Interviewer: The target is Coenzyme Q-binding protein COQ10 START domain-containing protein: MPRIELQTEIKAERNIVFDLSRSIDLHKISTEHTNEEAIAGKTSGLIGMNESVTWRAKHFGIYQNLTSKITEYDRPKYFADEMVKGAFKKFKHEHHFAELNGGTLMTDFFDYQSPFGIVGKIADKLFLKKYMTELLTERNRIVKQFAESERWKEVITE

The starting minibinder is: SPAADAMIWLLAMRQGMVAEIRRNAGDPEEVRAHRAIIRLLDREAERVIREADPDDPEAQRAIERYLANRRRHP

Folding the sequences together gives this model.
Amino acid sequence: MPRIELQTEIKAERNIVFDLSRSIDLHKISTEHTNEEAIAGKTSGLIGMNESVTWRAKHFGIYQNLTSKITEYDRPKYFADEMVKGAFKKFKHEHHFAELNGGTLMTDFFDYQSPFGIVGKIADKLFLKKYMTELLTERNRIVKQFAESERWKEVITE
Amino acid sequence: SPAADAMIWLLAMRQGMVAEIRRNAGDPEEVRAHRAIIRLLDREAERVIREADPDDPEAQRAIERYLANRRRHP
């Protein structure tokens, strides 16, 4: 099962970074290039434990639906979301937040399994892992940008 | 449906391989590797198409899209 690991140092307090990472509204902003829409479940605001959201997104010209659910939650240290329905065989995305030098070290673990056995594994090695890593890196760049500026106030009201 | 989800995944991967072929057009080894994956994806798609319920409109739409992509990028 491929694992993507990212670490992002963010000069902002951990509560802000944690809440930005679970903001449906910020996710829409951070994924405008894939034209992602929240079409069911928690479609705005801050998603919490046991809540789900269905995303409709365009990848390589193809609209796909993916439903994920928050399955683990320990604010402001950690949360995880898992696929409930979508094109992967399965995935889990862990979000870890540690205090670092007066700011936050955000660590992402994204574990996924492609369908179709060895065909899926080859596609992962040649293509999909790189593509997913680039998507997550861009999303994390936007989280950092909002957290380190006044822009977090645009999506967090408290 | 399961068949529609399978076809959508296969189509997305096929489009991804086509994009990688364009990106790596100057590297014959990379082009060859990605085309080999397309052939494997097409084989899996043929199996899903054979097993899909002909009365499942979501699956049939996904199949049609796959076949159109395959005609466009053989």

Designer: All structures and outcomes here are computed rather than measured, with binding judged by how a prediction model scores each variant's interface.

Interviewer: What does Ala12Leu do in the binder's first helix?

Designer: It scores above the start and becomes the working design. The start has no reliable placement on the target, whereas Leu12 rests against target Ile62 and Gln64. The longer hydrophobic side chain probably helps anchor the helix.

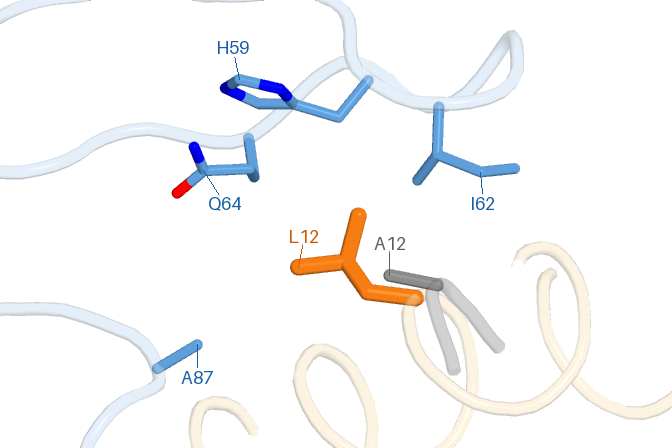
Ala12Leu, with the old side chain gray, the new one orange, and target residues, including Ile62 and Gln64, blue. Each close-up shows one of several predicted models, with close polar atoms joined by dashes; some don't hold up in repeat predictions, and the text doesn't count them.

Interviewer: And Trp9His, a turn earlier?

Designer: That scores far below the working design. Trp9 contacts target Ala87, Ser114, Pro115, Phe116 and Gly120; with histidine, the binder's placement becomes uncertain. The smaller, more polar ring probably cannot cover this largely nonpolar patch.

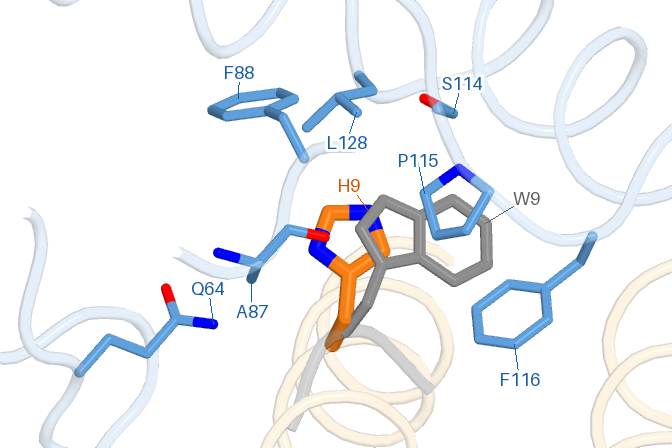
Trp9His beside target Ala87, Pro115 and Phe116.

Interviewer: What about Ile8Arg/Trp9Phe?

Designer: The pair scores far below, with no dependable docking. It alters both Trp9's broad contact and Ile8's packing against target Gln64, so neither substitution can be blamed alone.

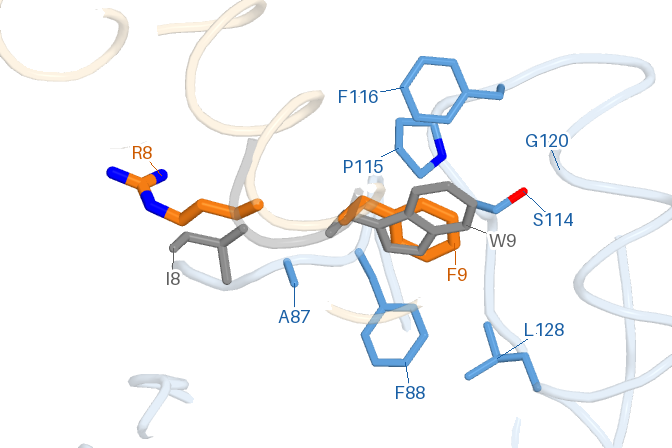
Ile8Arg/Trp9Phe near target Ala87, Phe88 and Phe116.

Interviewer: Glu20Lys/Leu41Ile/Glu58Ile, one in each helix?

Designer: This variant scores far below and has no clear placement. In the working design, Glu20 lies against target Phe127, while Leu41 and Glu58 only graze target Val119 and Lys85, respectively. Those contacts don't single out a cause.

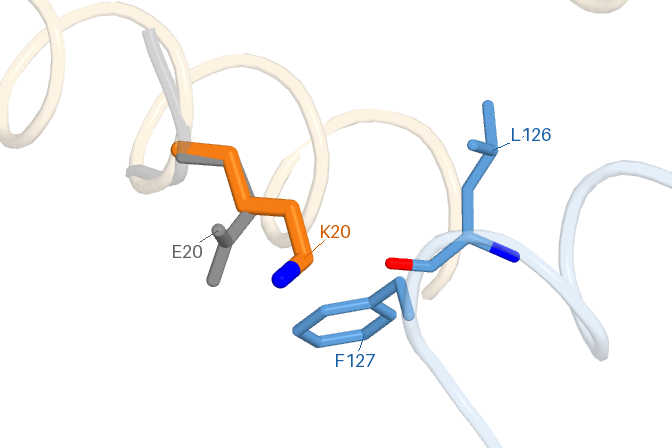
Glu20Lys overlaid on the working design's pose, near target Leu126 and Phe127.

Interviewer: How does Trp9Asn fare?

Designer: It scores far below, and the predicted complex is unreliable. Asparagine is small and polar, so it presumably cannot replace tryptophan's broad face against target Pro115 and Phe116.

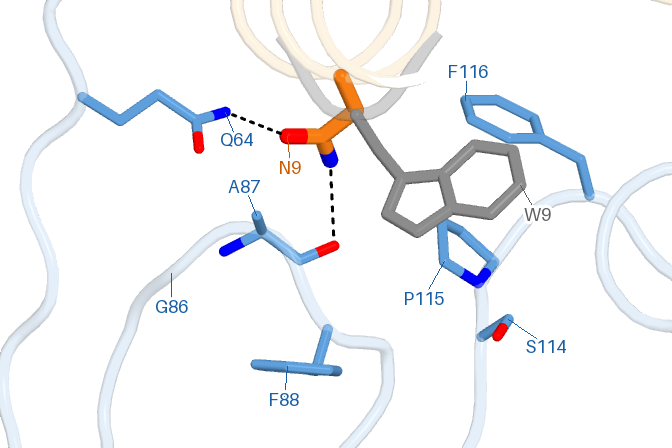
Trp9Asn with target Ala87, Ser114, Pro115 and Phe116.

Interviewer: And Ala6Ile, early in the first helix?

Designer: Far below the working design, with no settled pose. Ala6 sits against target Phe116, and a branched side chain may crowd that close approach.

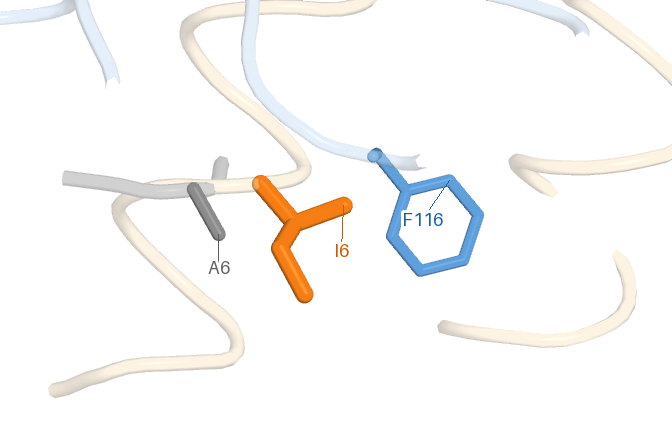
Ala6Ile next to target Phe116.

Interviewer: What happens with Asp5Lys/Met13Ser/Arg65Phe?

Designer: The score falls far below, and docking becomes uncertain. Beforehand, Asp5 brushes target Gly86 and Ala87, Met13 nestles against target Ala123, Phe127 and Leu128, and Arg65, in the third helix, hydrogen-bonds to target Tyr63's backbone. Losing hydrophobic bulk or that bond could matter, as could the charge reversal.

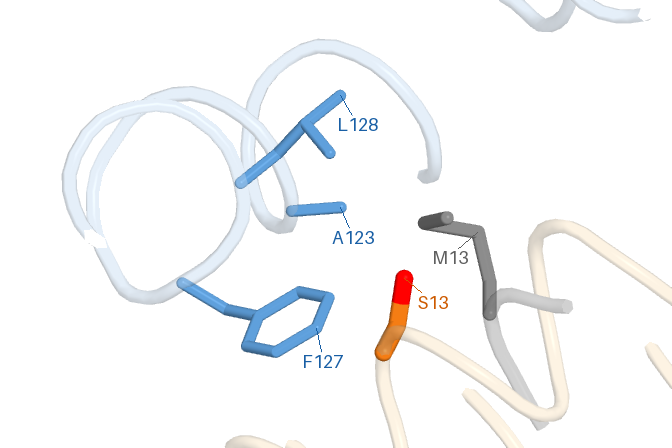
Met13Ser among target Ala123, Phe127 and Leu128.

Interviewer: Glu44Leu, in the second helix?

Designer: It scores below the working design. Glu44 contacts target Phe116, and leucine reaches target Val119 as well, so the contacts don't explain the drop.

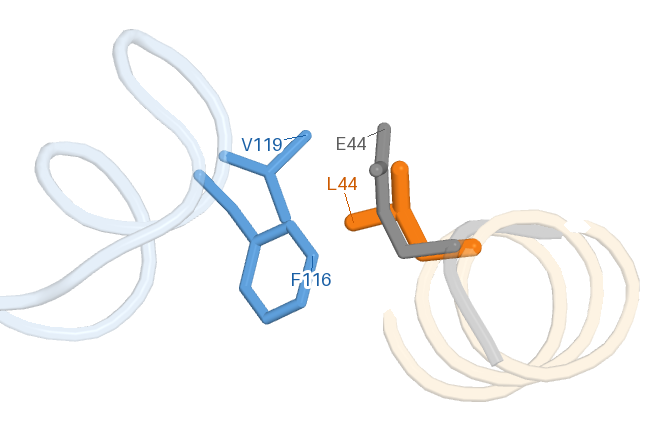
Glu44Leu beside target Phe116 and Val119.

Interviewer: How about Ser1Trp/Ala6Phe/Glu58Ser?

Designer: These score far below, leaving no trustworthy pose. Ser1 has no consistent contact, and Glu58 only skims target Lys85. Crowding between binder position 6 and target Phe116 would fit the isoleucine result, but isn't isolated here.

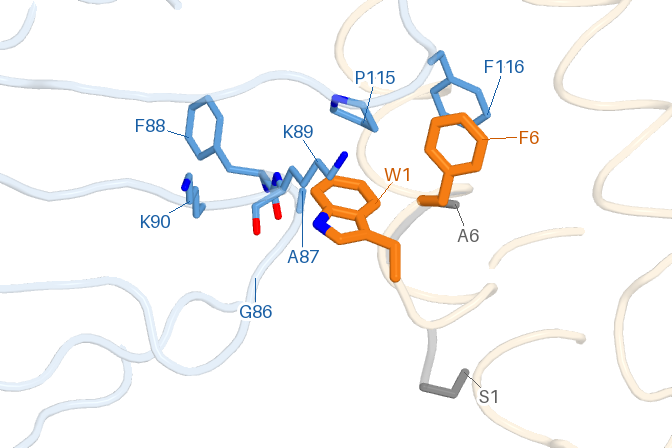
Ser1Trp/Ala6Phe overlaid on the working design's pose, near target Phe88, Lys89 and Phe116.

Interviewer: And Ala19Leu, late in the first helix?

Designer: It scores about level, so alanine stays. Leucine turns a glancing contact with target Phe60 into fuller packing, but binder Arg23 now lies near target Lys130. Repulsion between those positive charges may offset any benefit.

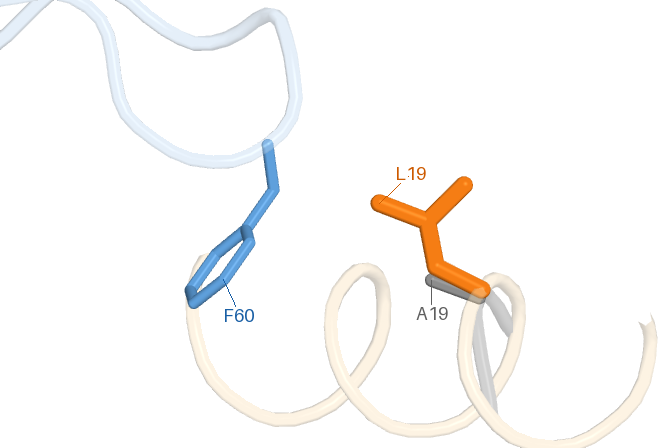
Ala19Leu beside target Phe60.

Interviewer: What does Ile37Leu do in the second helix?

Designer: It scores far above the working design and is kept. Ile37 contacts target Ile122 and Leu126; leucine adds target Ala123, and binder Ala33 now meets Leu126 too. Leucine branches farther from the backbone and favors helices, which may let the binder and target helices fit more closely.

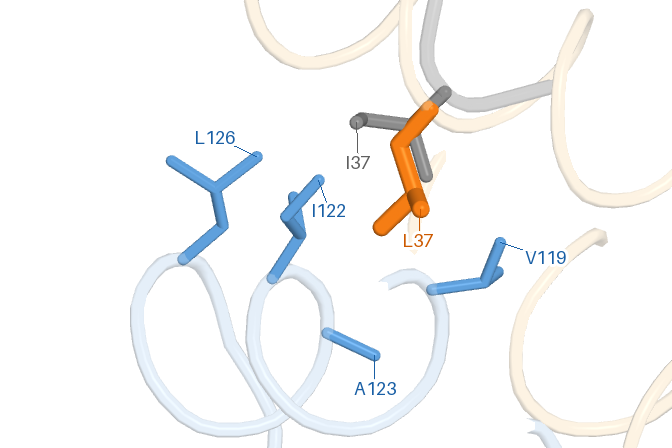
Ile37Leu with target Val119, Ile122, Ala123 and Leu126.

Interviewer: Ala19Met/Glu30Leu?

Designer: Together they score above, and both carry forward. Met19 lies against target Phe60, as alanine does in the Leu37 design, while binder position 30 makes no stable contact either way. The contacts leave the gain unexplained.

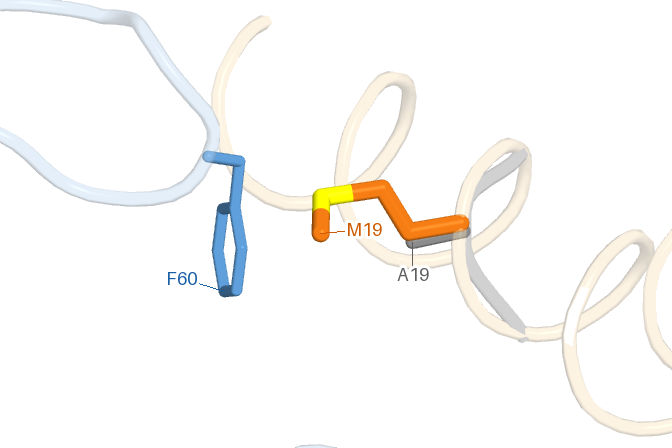
Ala19Met next to target Phe60.

Interviewer: What about Leu10Met/Leu40Val, in the first and second helices?

Designer: That scores far below. The positions still touch target Phe116 and Val119, respectively, and binder Met17 gains target Ala123. However, binder Ile8 loses target Gln64, and binder Glu44 loses Phe116 and Val119. Even conservative substitutions can apparently shift packing elsewhere.

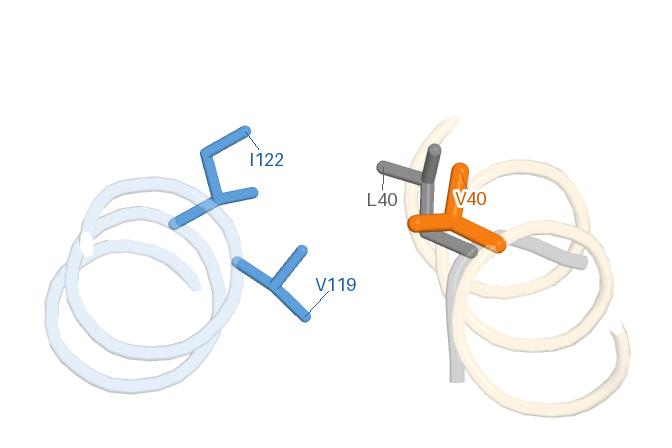
Leu40Val near target Val119 and Ile122.

Interviewer: And Trp9Leu/Glu44Trp?

Designer: Far below, without a credible placement. Both original residues touch target Phe116, so shrinking one and enlarging the other may spoil the fit around that loop.

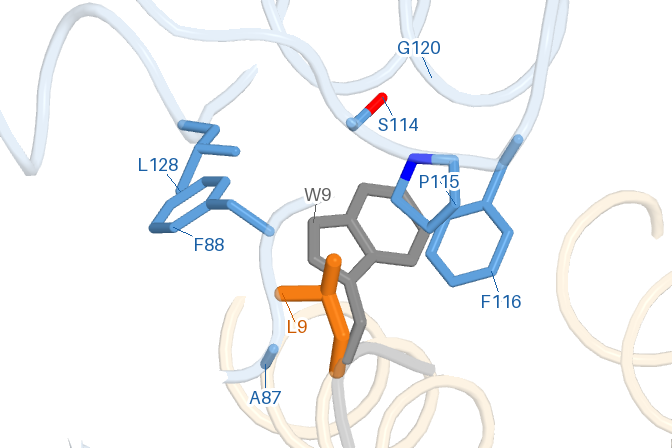
Trp9Leu beside target Ala87, Pro115 and Phe116.

Interviewer: How does Ala6Gly/Trp9Tyr compare?

Designer: It scores about the same and isn't kept. Glycine hardly reaches target Phe116. Tyrosine loses target Gly120 and Ala123 but retains Ala87, Ser114, Pro115 and Phe116, adding a hydrogen bond to Ser114. That bond may compensate for the smaller ring, at least alongside Gly6.

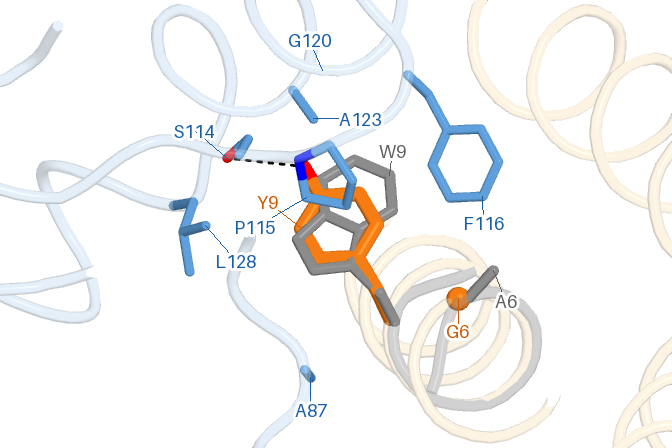
Ala6Gly/Trp9Tyr with target Ser114, Pro115 and Phe116.

Interviewer: Ile8Gln/Trp9Phe/Ala33Leu?

Designer: This combination scores far below. Gln8 trades packing for a backbone hydrogen bond with target Gln64. Phe9 exchanges target Gly120 and Ala123 for Leu128 and lacks tyrosine's hydroxyl, while Leu33 touches target Leu126 less than alanine does. Binder Leu12 also moves from target Ile62 to His59 and Phe60, suggesting a less favorable seating overall.

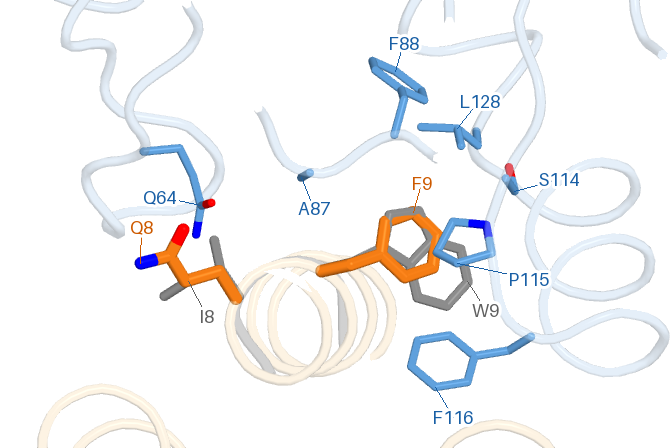
Ile8Gln/Trp9Phe near target Gln64, Phe116 and Leu128.

Interviewer: What about Met17Ala/Met19Arg/His34Leu?

Designer: It scores above, and all three join the working design. In the second helix, Leu34 packs against target Leu126, which histidine only grazes. Arg19 keeps target Phe60, while Ala17 mostly gives up target Phe127. Elsewhere, binder Trp9 swaps target Ala123 for Phe88, and binder Leu12 and Leu41 gain target His59 and Val119, respectively. Better hydrophobic fit is plausible, though no single substitution can take the credit.

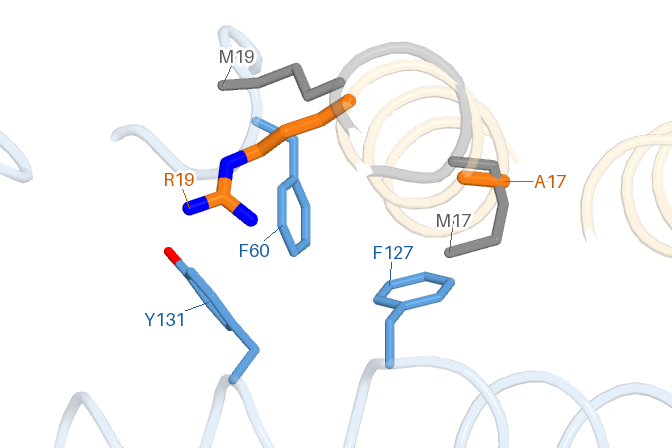
Met17Ala/Met19Arg with target Phe60, Phe127 and Tyr131.

Interviewer: And Gln15Ile/Leu34Trp/Val48Ile?

Designer: The variant scores far below. Ile15 keeps target Phe60 and Ile62, Ile48 keeps target Phe116, and Trp34 adds target Phe127 to Leu126. But binder Glu20 loses Phe127, Trp9 trades target Phe88 for Ala123, and Leu12 trades target Gln64 for Phe60. The added bulk may displace the first helix.

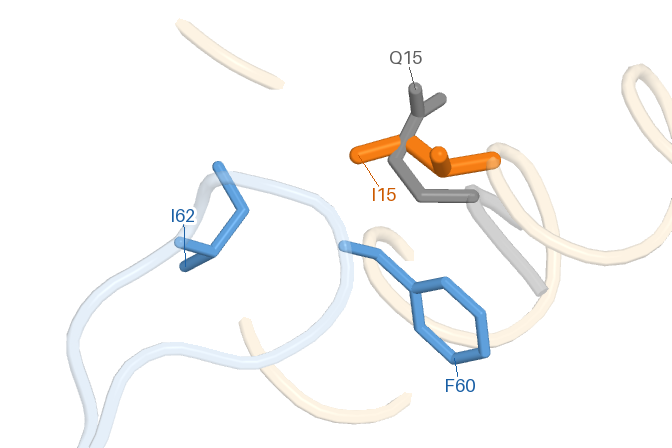
Gln15Ile beside target Phe60 and Ile62.

Interviewer: Which design comes out best overall?

Designer: The one carrying Ala12Leu/Met17Ala/Ala19Arg/Glu30Leu/His34Leu/Ile37Leu. It scores far above the start, with a confidently predicted interface.

Its sequence is: SPAADAMIWLLLMRQGAVREIRRNAGDPELVRALRALIRLLDREAERVIREADPDDPEAQRAIERYLANRRRHP

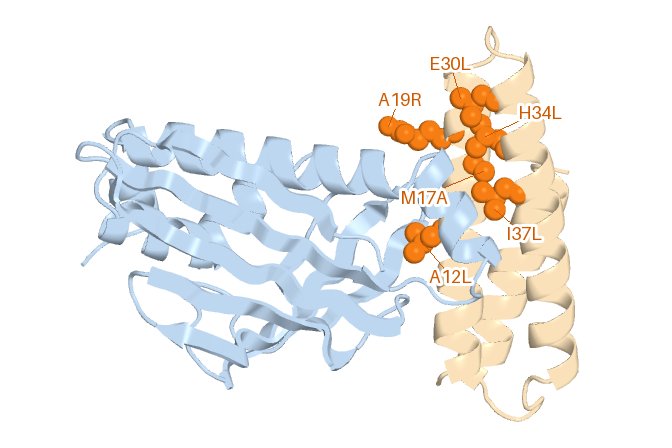
The final complex, with the target pale blue, the binder pale orange, and side chains that differ from the start as orange spheres.

Interviewer: So what does this target want from a binder?

Designer: The predictions favor closely fitted hydrophobic packing from two helices. On the binder's first, they favor a large aromatic at position 9 against target Ala87 and the Ser114 to Phe116 loop: tryptophan, or tyrosine when paired with Gly6. They also favor a small residue at 6, and leucine at 12 against target Ile62 and Gln64. On the second, they favor leucine at 37 against target Ile122, Ala123 and Leu126, with binder Leu34, Leu40 and Leu41 extending that surface.

The best model also has binder Met13 against target Phe127 and Leu128, a salt bridge from binder Asp5 to target Lys85, and binder Arg65 bonded to target Tyr63's backbone, though their individual contributions are untested.

The predictions disfavor smaller polar residues at binder position 9, bulk at 6 and leucine at 44. Shape seems to matter more than added hydrophobicity, since an extra contact does not reliably improve predicted binding.